# Shaping a minibinder for a bacterial N-acetyltransferase domain protein

The target is a bacterial protein containing an N-acetyltransferase domain. Its binding site combines a strand at the start of the chain, a loop bearing two arginines, and neighboring helical surface. All structures and binding effects described here are computed predictions, not measurements.

Target sequence: MTEERLLRRDEIPLVWEIDRSEVIGHLYSVEAGQLVLRPEFYDMRGWPEGEAEHYTPILLDCFDRGGWFLGLFDQGRLIGAVVLDPRRLGPERDWLQLKFLHLSHAYRRRGLGAHLFHLAATQARHLGASALYVSATPSQNTVDFYTRLGCRLCMEPDEELYRLEPEDVHLVFNL

The 64-residue starting binder: MRKIYEYSTPLKEEDATKKILLKLMGEAIKEFLKEHPEVKKFEAEIYIGAPEDEKAYVFILVDE

Modelled complex:
């Protein structure tokens, strides 16, 4: 049995306790407007060194601007989180970014990721958004997760987000 | 805050019809209510797992 609830501001640093471990055997790239899968091996064993220090201020700024932060807990331990950024994107300025979606390795492949995604989709609809925008790390597992849910390649990525993450797969999910 | 109770059952993705998924959800709800007879209000969701898992997952969501 797990529990879900909104995070308090002081709980945001707990996201780094999520076990992001992943064995990657293939990466996607975007070539001529299409997803191309190529072999590339990584054994990701945790968050990159310095990631918490670099990204925590970004998450706190998102929270202070009214971001939506939902945590998933097991016996008091944060094992998953999903975040909507309130900044409006897209050609009509009516998309919201799914800024963060992670689930500890031991809790994956059981539908909890899809559950968190659908909670964010429901919240985004309540906020009047017409789509979710995702800047996804290009691992096969991550991109396949989003595309199986119905995300599609964003043909005109957000200029700022693309500049920040040109190697990510930029996806859109219509609400 | 919501509590999430998880149930799983065998299901191949190619066998997943709306009728089958509703039946599997109903079976998990019956099991949940036997284990938690005090619960008066809940929501249920069903998800098809990864293709290689050949399982469906039912989540029973209880508000506190």
């Amino acid at each position: 049995m797990t529990e879900e609830r909104l995070l308090r501001r002081d709980e945001i640093p707990l996201v780094w306790e999520i076990d992001r471990s992943e064995v990657i055997g293939h990466l996607y790239s975007v070539e001529a407007g299409q997803l191309v899968l190529r072999p590339e091996f990584y054994d990701m064993r945790g968050w990159p060194e310095g990631e918490a220090e670099h990204y925590t201020p970004i998450l706190l700024d998102c929270f202070d601007r009214g971001g939506w932060f939902l945590g998933l807990f097991d016996q008091g331990r944060l094992i998953g989180a999903v975040v909507l950024d309130p900044r409006r994107l897209g050609p009509e300025r009516d998309w919201l970014q799914l800024k963060f979606l992670h689930l500890s390795h031991a809790y994956r492949r059981r539908g909890l990721g899809a559950h968190l995604f659908h909670l964010a989709a429901t919240q985004a609809r309540h906020l009047g958004a017409s789509a979710l925008y995702v800047s996804a790390t290009p691992s096969q597992n991550t991109v396949d997760f989003y595309t199986r849910l119905g995300c599609r390649l964003c043909m005109e990525p957000d200029e700022e987000l693309y500049r920040l993450e040109p190697e990510d797969v930029h996806l859109v999910f219509n609400l | 805050m919501r509590k999430i109770y998880e149930y799983s059952t065998p299901l191949k993705e190619e066998d997943a019809t709306k009728k089958i998924l509703l039946k599997l959800m109903g079976e998990a709800i019956k099991e949940f209510l036997k284990e938690h007879p005090e619960v008066k209000k809940f929501e249920a969701e069903i998800y098809i797992g990864a293709p290689e898992d050949e399982k469906a997952y039912v989540f029973i969501l209880v508000d506190e």

Each mutant is made from the best design so far and compared with it. Its substitutions carry forward only if predicted affinity is higher.

## 1. Ala50 to Glu

Binder Ala50 sits in a loop and just grazes target Arg109. What happens when it becomes glutamate?

Predicted affinity is about the same. Glu50 rests against target Arg109 and forms a salt bridge with target Arg148. An exposed charge pair may gain little over the interactions each partner already has with water.

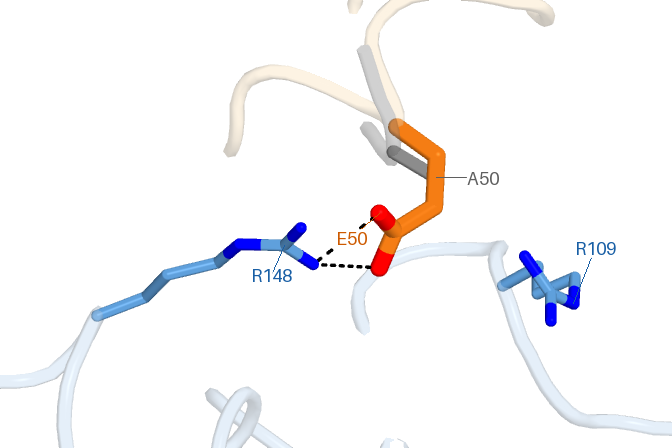
Ala50 to Glu near target Arg109 and Arg148, with the old side chain gray, the new one orange and target residues blue. The close-ups each come from a single predicted structure, whose polar contacts are dashed; a bond that most other predictions lack is treated as absent in the text.

## 2. Glu6 to Arg

Glu6, on the binder's first strand, lies against target Arg110 in a salt bridge. How does arginine fare here?

The mutant has lower predicted affinity. Arg6 puts a positive charge beside target Arg110, and binder Met1 loses contact with target Arg5. Trading attraction for repulsion is the likely cause.

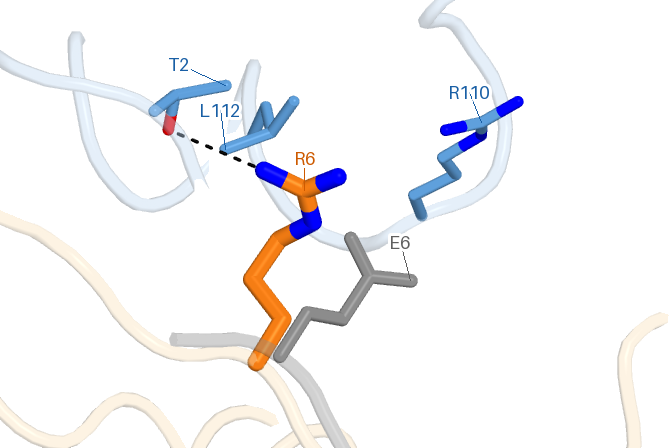
Glu6 to Arg, with target Thr2, Arg110 and Leu112.

## 3. Glu45 to Arg

On the binder's second strand, Glu45 hydrogen-bonds to target His115. What does arginine do in its place?

Predicted affinity hardly moves. Arg45 finds no lasting partner on the target, but binder Tyr47 now hydrogen-bonds to target His115, and binder Ile4 settles against target Thr2. These contacts may offset the loss.

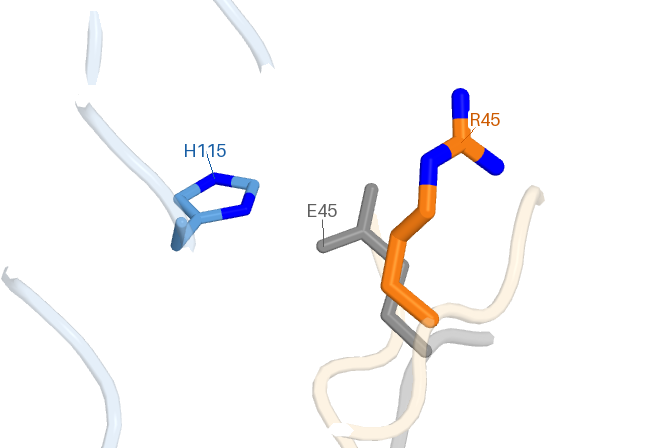
Glu45 to Arg beside target His115.

## 4. Tyr47 to Gln and Tyr57 to Asp

Binder Tyr47, on the second strand, covers target Gly111, Ala114, His115 and His118. Tyr57, on the third, touches target Arg110 and hydrogen-bonds to the backbone of target Arg109. What if they become glutamine and aspartate, respectively?

Predicted affinity is much lower. Gln47 retains only target Ala114, and Asp57 only target Arg110. Binder Lys55 takes over the backbone bond and binder Glu45 leans on target His115, but these probably cannot replace two broad aromatic surfaces. Neither substitution can be blamed alone.

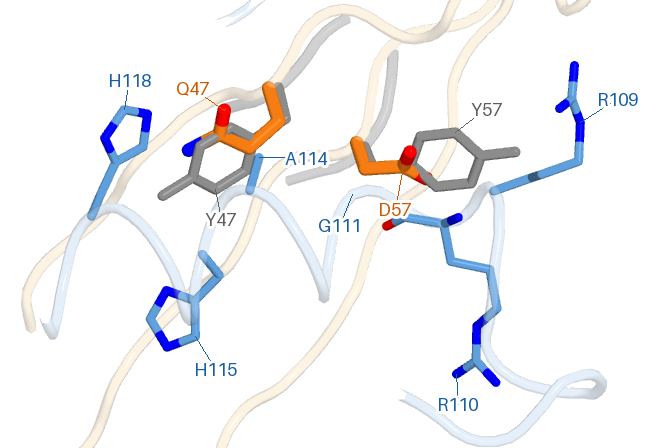
Tyr47 to Gln and Tyr57 to Asp, with target Arg109, Arg110, Gly111, Ala114, His115 and His118.

## 5. Asp53 to Gln

Asp53, in a binder loop, forms a salt bridge with target Arg109. What follows from making it a neutral glutamine?

There is no appreciable change in predicted affinity. Gln53 lies against target Arg109 and hydrogen-bonds to its backbone, while binder Tyr47 loses target His118. One way of holding the arginine seems to stand in for another.

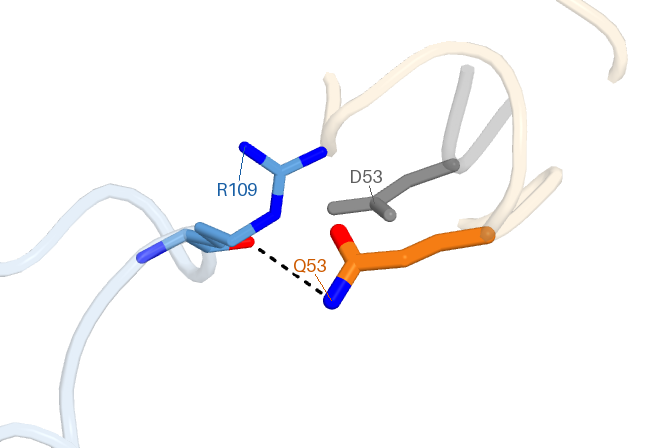
Asp53 to Gln next to target Arg109.

## 6. Glu31 to Gln and Tyr57 to Leu

Glu31, in the binder's helix, has no persistent target contact, whereas Tyr57 engages target Arg109 and Arg110. How does the binder respond to glutamine at 31 and leucine at 57?

Its predicted affinity is lower. Gln31 stays out of the interface, and Leu57 touches target Arg110 without the bond to target Arg109. Leucine may fit this loop less well than a flat ring, though an effect of the helix substitution cannot be excluded.

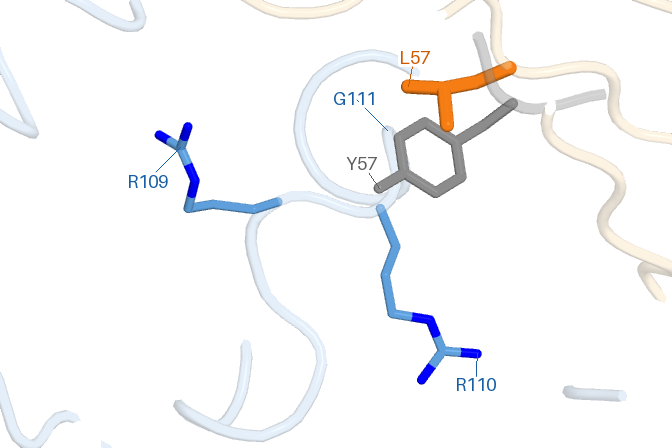
Tyr57 to Leu, with target Arg109, Arg110 and Gly111.

## 7. Lys3 to Ile and Ile4 to Ser

In the binder's first strand, Lys3 touches target Met1 and Glu3. Ile4 shares a backbone hydrogen bond with target Thr2 and rests on target Glu4. What comes of isoleucine at 3 and serine at 4?

Predicted affinity is far lower. Ile3 keeps both neighbors, and Ser4 keeps the backbone bond but loses target Glu4. Losing a branched, strand-favoring side chain at 4 could loosen the pairing, although the two effects are not separated.

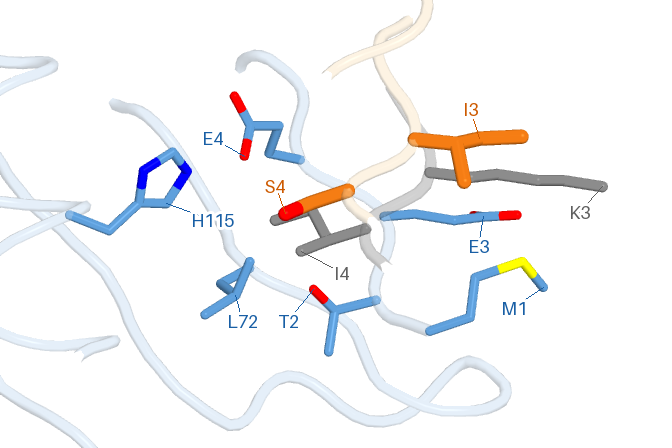
Lys3 to Ile and Ile4 to Ser, with target Met1 through Glu4, Leu72 and His115.

## 8. Glu6 to Gln and Tyr47 to Phe

Binder Glu6 pairs with target Arg110, and Tyr47 lies along the target helix around His115. What is the effect of removing the charge with glutamine and the hydroxyl with phenylalanine?

The pair gives much lower predicted affinity. The binder cannot be placed reliably, so its contacts offer no explanation. Loss of the salt bridge would fit the second mutant, but the hydroxyl may also matter.

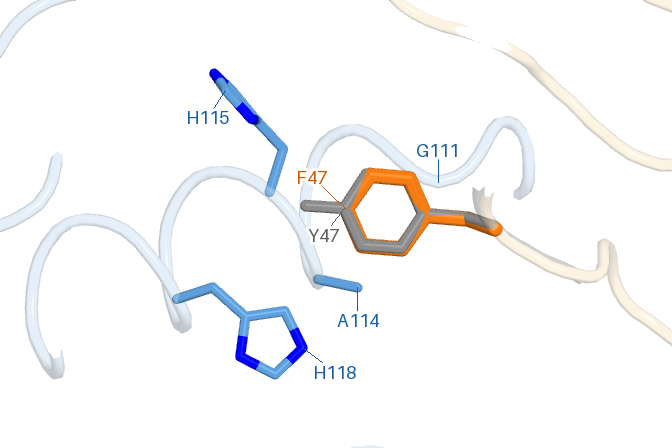
Tyr47 to Phe, with target Gly111, Ala114, His115 and His118.

## 9. Tyr5 to Trp and Phe59 to Trp

Tyr5, on the binder's first strand, touches target Met1, while Phe59, on the third, sits against target Gly111 and Leu112. How does tryptophan do at both positions?

Predicted affinity comes out lower. Trp5 still meets target Met1, and Trp59 meets target Arg110 and Leu112. Binder Glu45 loses its bond to target His115, and binder Tyr47 loses target His115 and His118. The added bulk may lift the binder's sheet from the target helix.

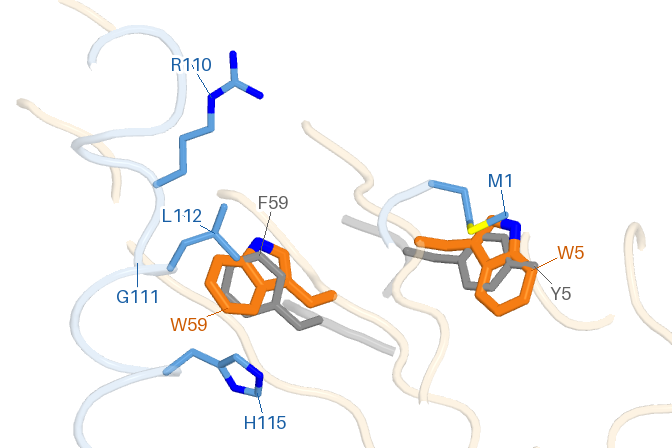
Tyr5 to Trp and Phe59 to Trp, with target Met1, Arg110, Gly111, Leu112 and His115.

## 10. Arg2 to Val and Glu6 to Asn

Binder Arg2 holds target Glu4 through backbone pairing, side-chain contact and a salt bridge. Further along the first strand, Glu6 pairs with target Arg110. What if they become valine and asparagine?

This mutant's predicted affinity is lower. Val2 keeps all but the salt bridge, and Asn6 bonds to the backbone of target Arg110. Binder Tyr57 gains packing against target Arg109 and Gly111, while binder Met1 loses target Arg5. The two missing charge pairs probably outweigh the gains.

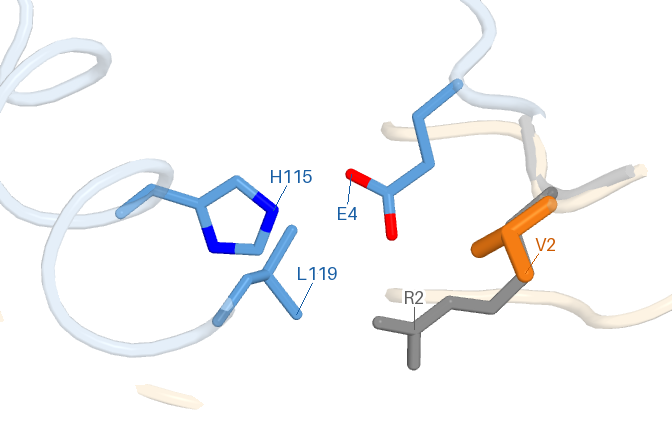
Arg2 to Val, with target Glu4, His115 and Leu119.

## 11. Glu6 to Lys

The best design so far is still the starting binder, with Glu6 bridging to target Arg110. What does lysine do here?

Predicted affinity is much lower, and no dependable bound arrangement emerges. As with arginine at this position, repulsion from target Arg110 is a plausible reason.

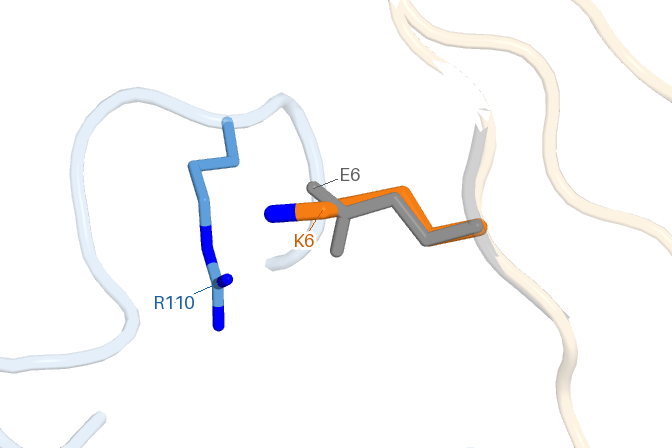
Glu6 to Lys near target Arg110, with the mutant laid onto the earlier design's pose.

## 12. Tyr57 to Phe

Binder Tyr57 touches target Arg110 and hydrogen-bonds to the backbone of target Arg109. What happens with phenylalanine, the same ring without a hydroxyl?

Predicted affinity is higher, making this the best design so far. The hydrogen bond is gone, but Phe57 lies across target Arg109, Arg110 and Gly111, and binder Glu6 gains contact with target Leu112. With no hydroxyl to accommodate, the ring may settle more closely on the loop.

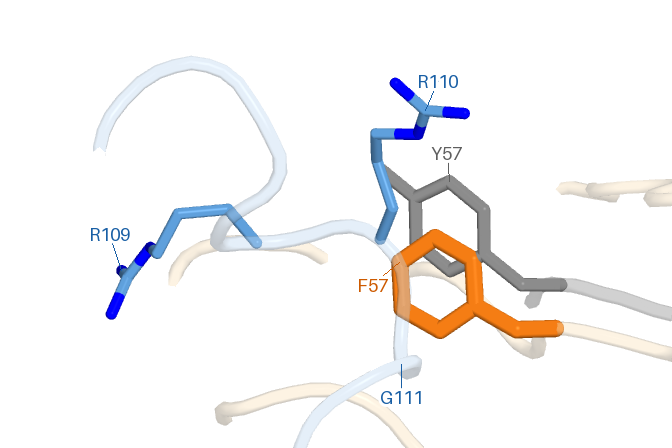
Tyr57 to Phe, with target Arg109, Arg110 and Gly111.

## 13. Pro51 to Tyr and Leu61 to Gln

Binder Pro51, in a loop, rests against target Arg148, and Leu61, on the third strand, against target His115. How do tyrosine at 51 and glutamine at 61 compare?

They leave predicted affinity far lower, with the binder's placement too uncertain to read contacts. Proline may stiffen the loop and leucine may supply useful nonpolar surface, so either loss could be responsible.

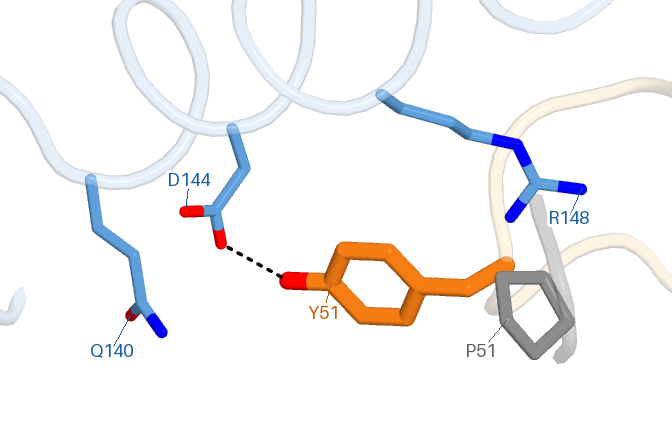
Pro51 to Tyr, with target Gln140, Asp144 and Arg148.

## 14. Phe57 to Thr

Binder Phe57 spans target Arg109 through Gly111. What does a small, strand-favoring threonine do instead?

Predicted affinity is lower, so Phe57 stays. Thr57 and binder Lys55 hydrogen-bond to the target backbone at Arg110 and Arg109, respectively, but the ring's contacts vanish and binder Phe59 loses target His115. Binder Glu64 also nears the like-charged target Glu3. This loop appears to favor aromatic coverage over added hydrogen bonds.

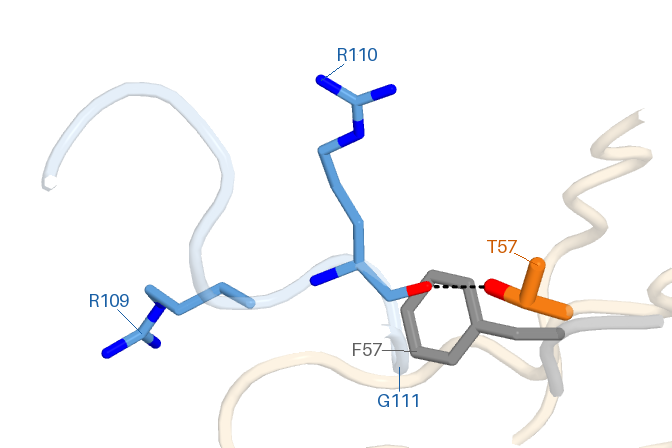
Phe57 to Thr, with target Arg109, Arg110 and Gly111.

## 15. Arg2 to Gln

Binder Arg2 grips target Glu4 by both backbone and charged side chain. What changes with glutamine, which is polar but neutral?

The result is much lower predicted affinity, without a trustworthy model of the complex. The salt bridge may help align the paired strands. The milder decline in the mutant containing Val2 could reflect valine's preference for strands, though those designs differ elsewhere too.

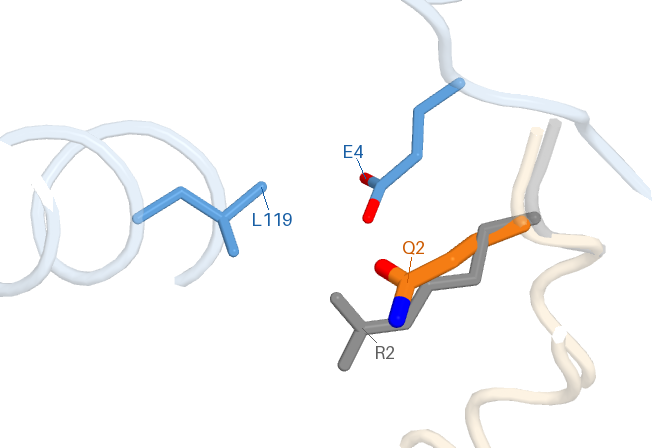
Arg2 to Gln, with target Glu4 and Leu119.

## 16. Met1 to Arg and Gly49 to Tyr

The binder's Met1 touches target Glu3 and Arg5, while its loop residue Gly49 has no regular target partner. What do arginine at 1 and tyrosine at 49 bring?

Predicted affinity is far lower. Arg1 adds a salt bridge to target Glu3, and Tyr49 reaches target Gly111 and Phe145. However, binder Phe57 loses target Gly111, binder Glu6 shifts its packing from target Leu112 to Arg110, and binder Glu64 approaches target Glu3. The tyrosine may crowd its neighbors, but its role is not isolated.

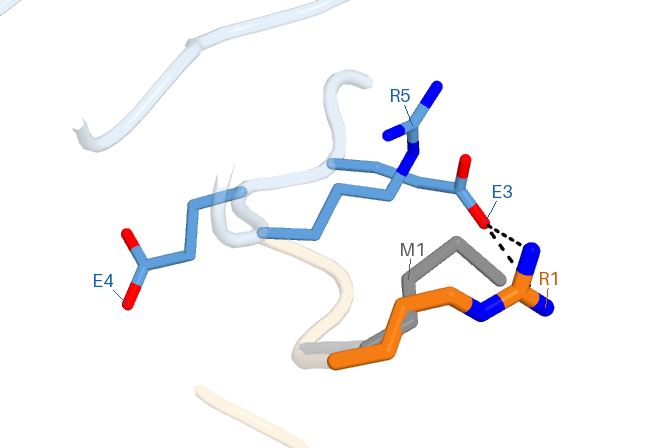
Met1 to Arg, with target Glu3, Glu4 and Arg5.

## 17. Gly49 to Trp and Ala50 to Asp

Binder Gly49 makes no sustained target contact, and Ala50 only brushes target Arg109 and Arg148. How does the loop take tryptophan and aspartate?

The mutant shows much lower predicted affinity. Asp50 forms a salt bridge with target Arg109 and Trp49 finds no stable partner, so the contacts do not explain the drop. Since both mutants replacing Gly49 fare poorly, the loop may need glycine's small size or backbone freedom.

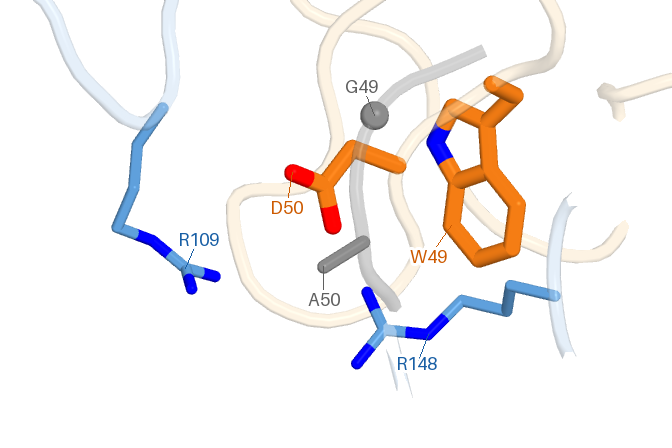
Gly49 to Trp and Ala50 to Asp near target Arg109 and Arg148, with the old binder laid onto the new pose.

## 18. Glu52 to Tyr and Phe59 to Gln

Binder loop residue Glu52 forms a salt bridge with target Arg109, and Phe59 now touches target Gly111, Leu112 and His115. What if they become tyrosine and glutamine?

Predicted affinity is much lower, and where the binder sits is unclear. Removing a charge pair and putting a polar group against target Leu112 could each contribute.

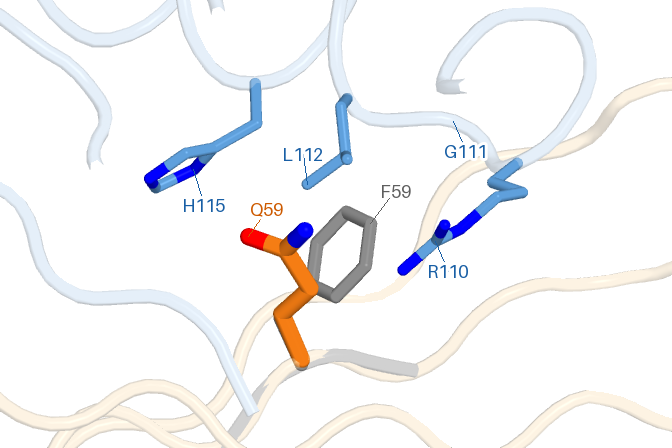
Phe59 to Gln near target Arg110, Gly111, Leu112 and His115, with the mutant laid onto the earlier design's pose.

## 19. Ala50 to Glu and Phe59 to Leu

Binder Ala50 skims target Arg109 and Arg148, while Phe59 covers target Gly111, Leu112 and His115. How do glutamate at 50 and leucine at 59 fare together?

Predicted affinity is higher, and both substitutions are kept. Glu50 forms a salt bridge with target Arg109, and Leu59 retains target Leu112 and His115. Binder Ile4 now reaches target Leu112, though binder Glu64 nears target Glu3. The smaller nonpolar side chain may let the sheet sit closer. Glu50 alone made little difference earlier, but with another salt-bridge partner and Tyr57 present, so neither substitution earns sole credit.

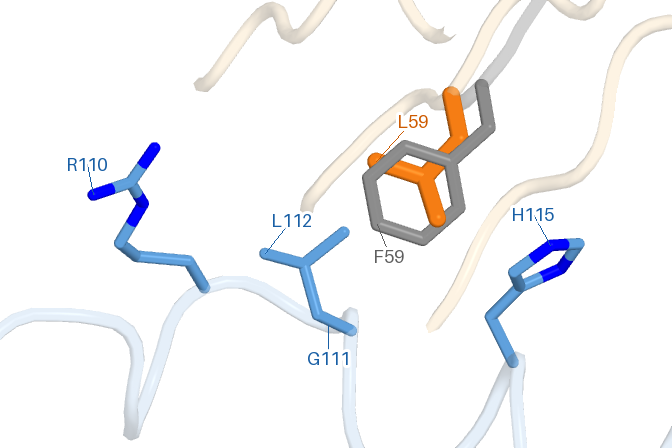
Phe59 to Leu, with target Arg110, Gly111, Leu112 and His115.

## What this target wants from a binder

The best design overall carries Ala50 to Glu, Tyr57 to Phe and Phe59 to Leu. Its predicted affinity is much higher than the starting binder's, and its interface is modelled with confidence.

Final sequence: MRKIYEYSTPLKEEDATKKILLKLMGEAIKEFLKEHPEVKKFEAEIYIGEPEDEKAFVLILVDE

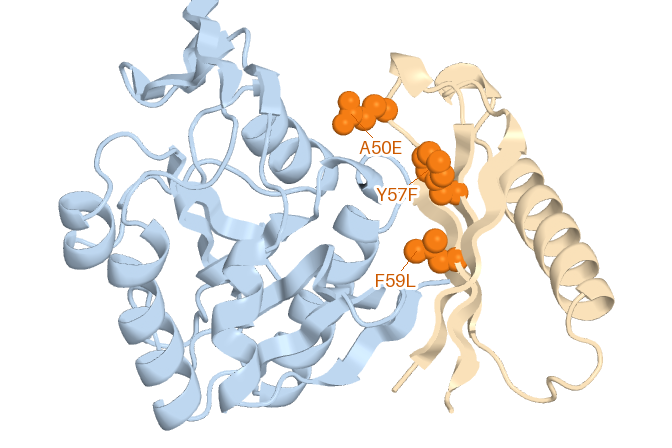
The final complex, with the target pale blue, the binder pale orange and side chains that differ from the start as orange spheres.

The predictions favor a first binder strand that pairs with the target's opening strand and has a complementary charge at each end: Arg2 for target Glu4, and Glu6 for target Arg110. Between them, a nonpolar residue such as Ile4 appears useful.

Over the target's loop and helix, they favor phenylalanine at binder position 57. Evidence from paired substitutions also supports tyrosine at 47 and medium-sized nonpolar residues at 59 and 61. The favored binder loop keeps Gly49 and Pro51 and offers acidic side chains to target Arg109, although the charge at 53 is replaceable, as is binder Glu45 on the second strand.

The predictions argue most directly against a positive charge at binder position 6, glutamine at 2 and loss of the ring at 57. More tentatively, they disfavor bulk at 49 and oversized or polar residues at 59. New hydrogen bonds and salt bridges do not by themselves ensure higher predicted affinity, especially when existing packing is lost.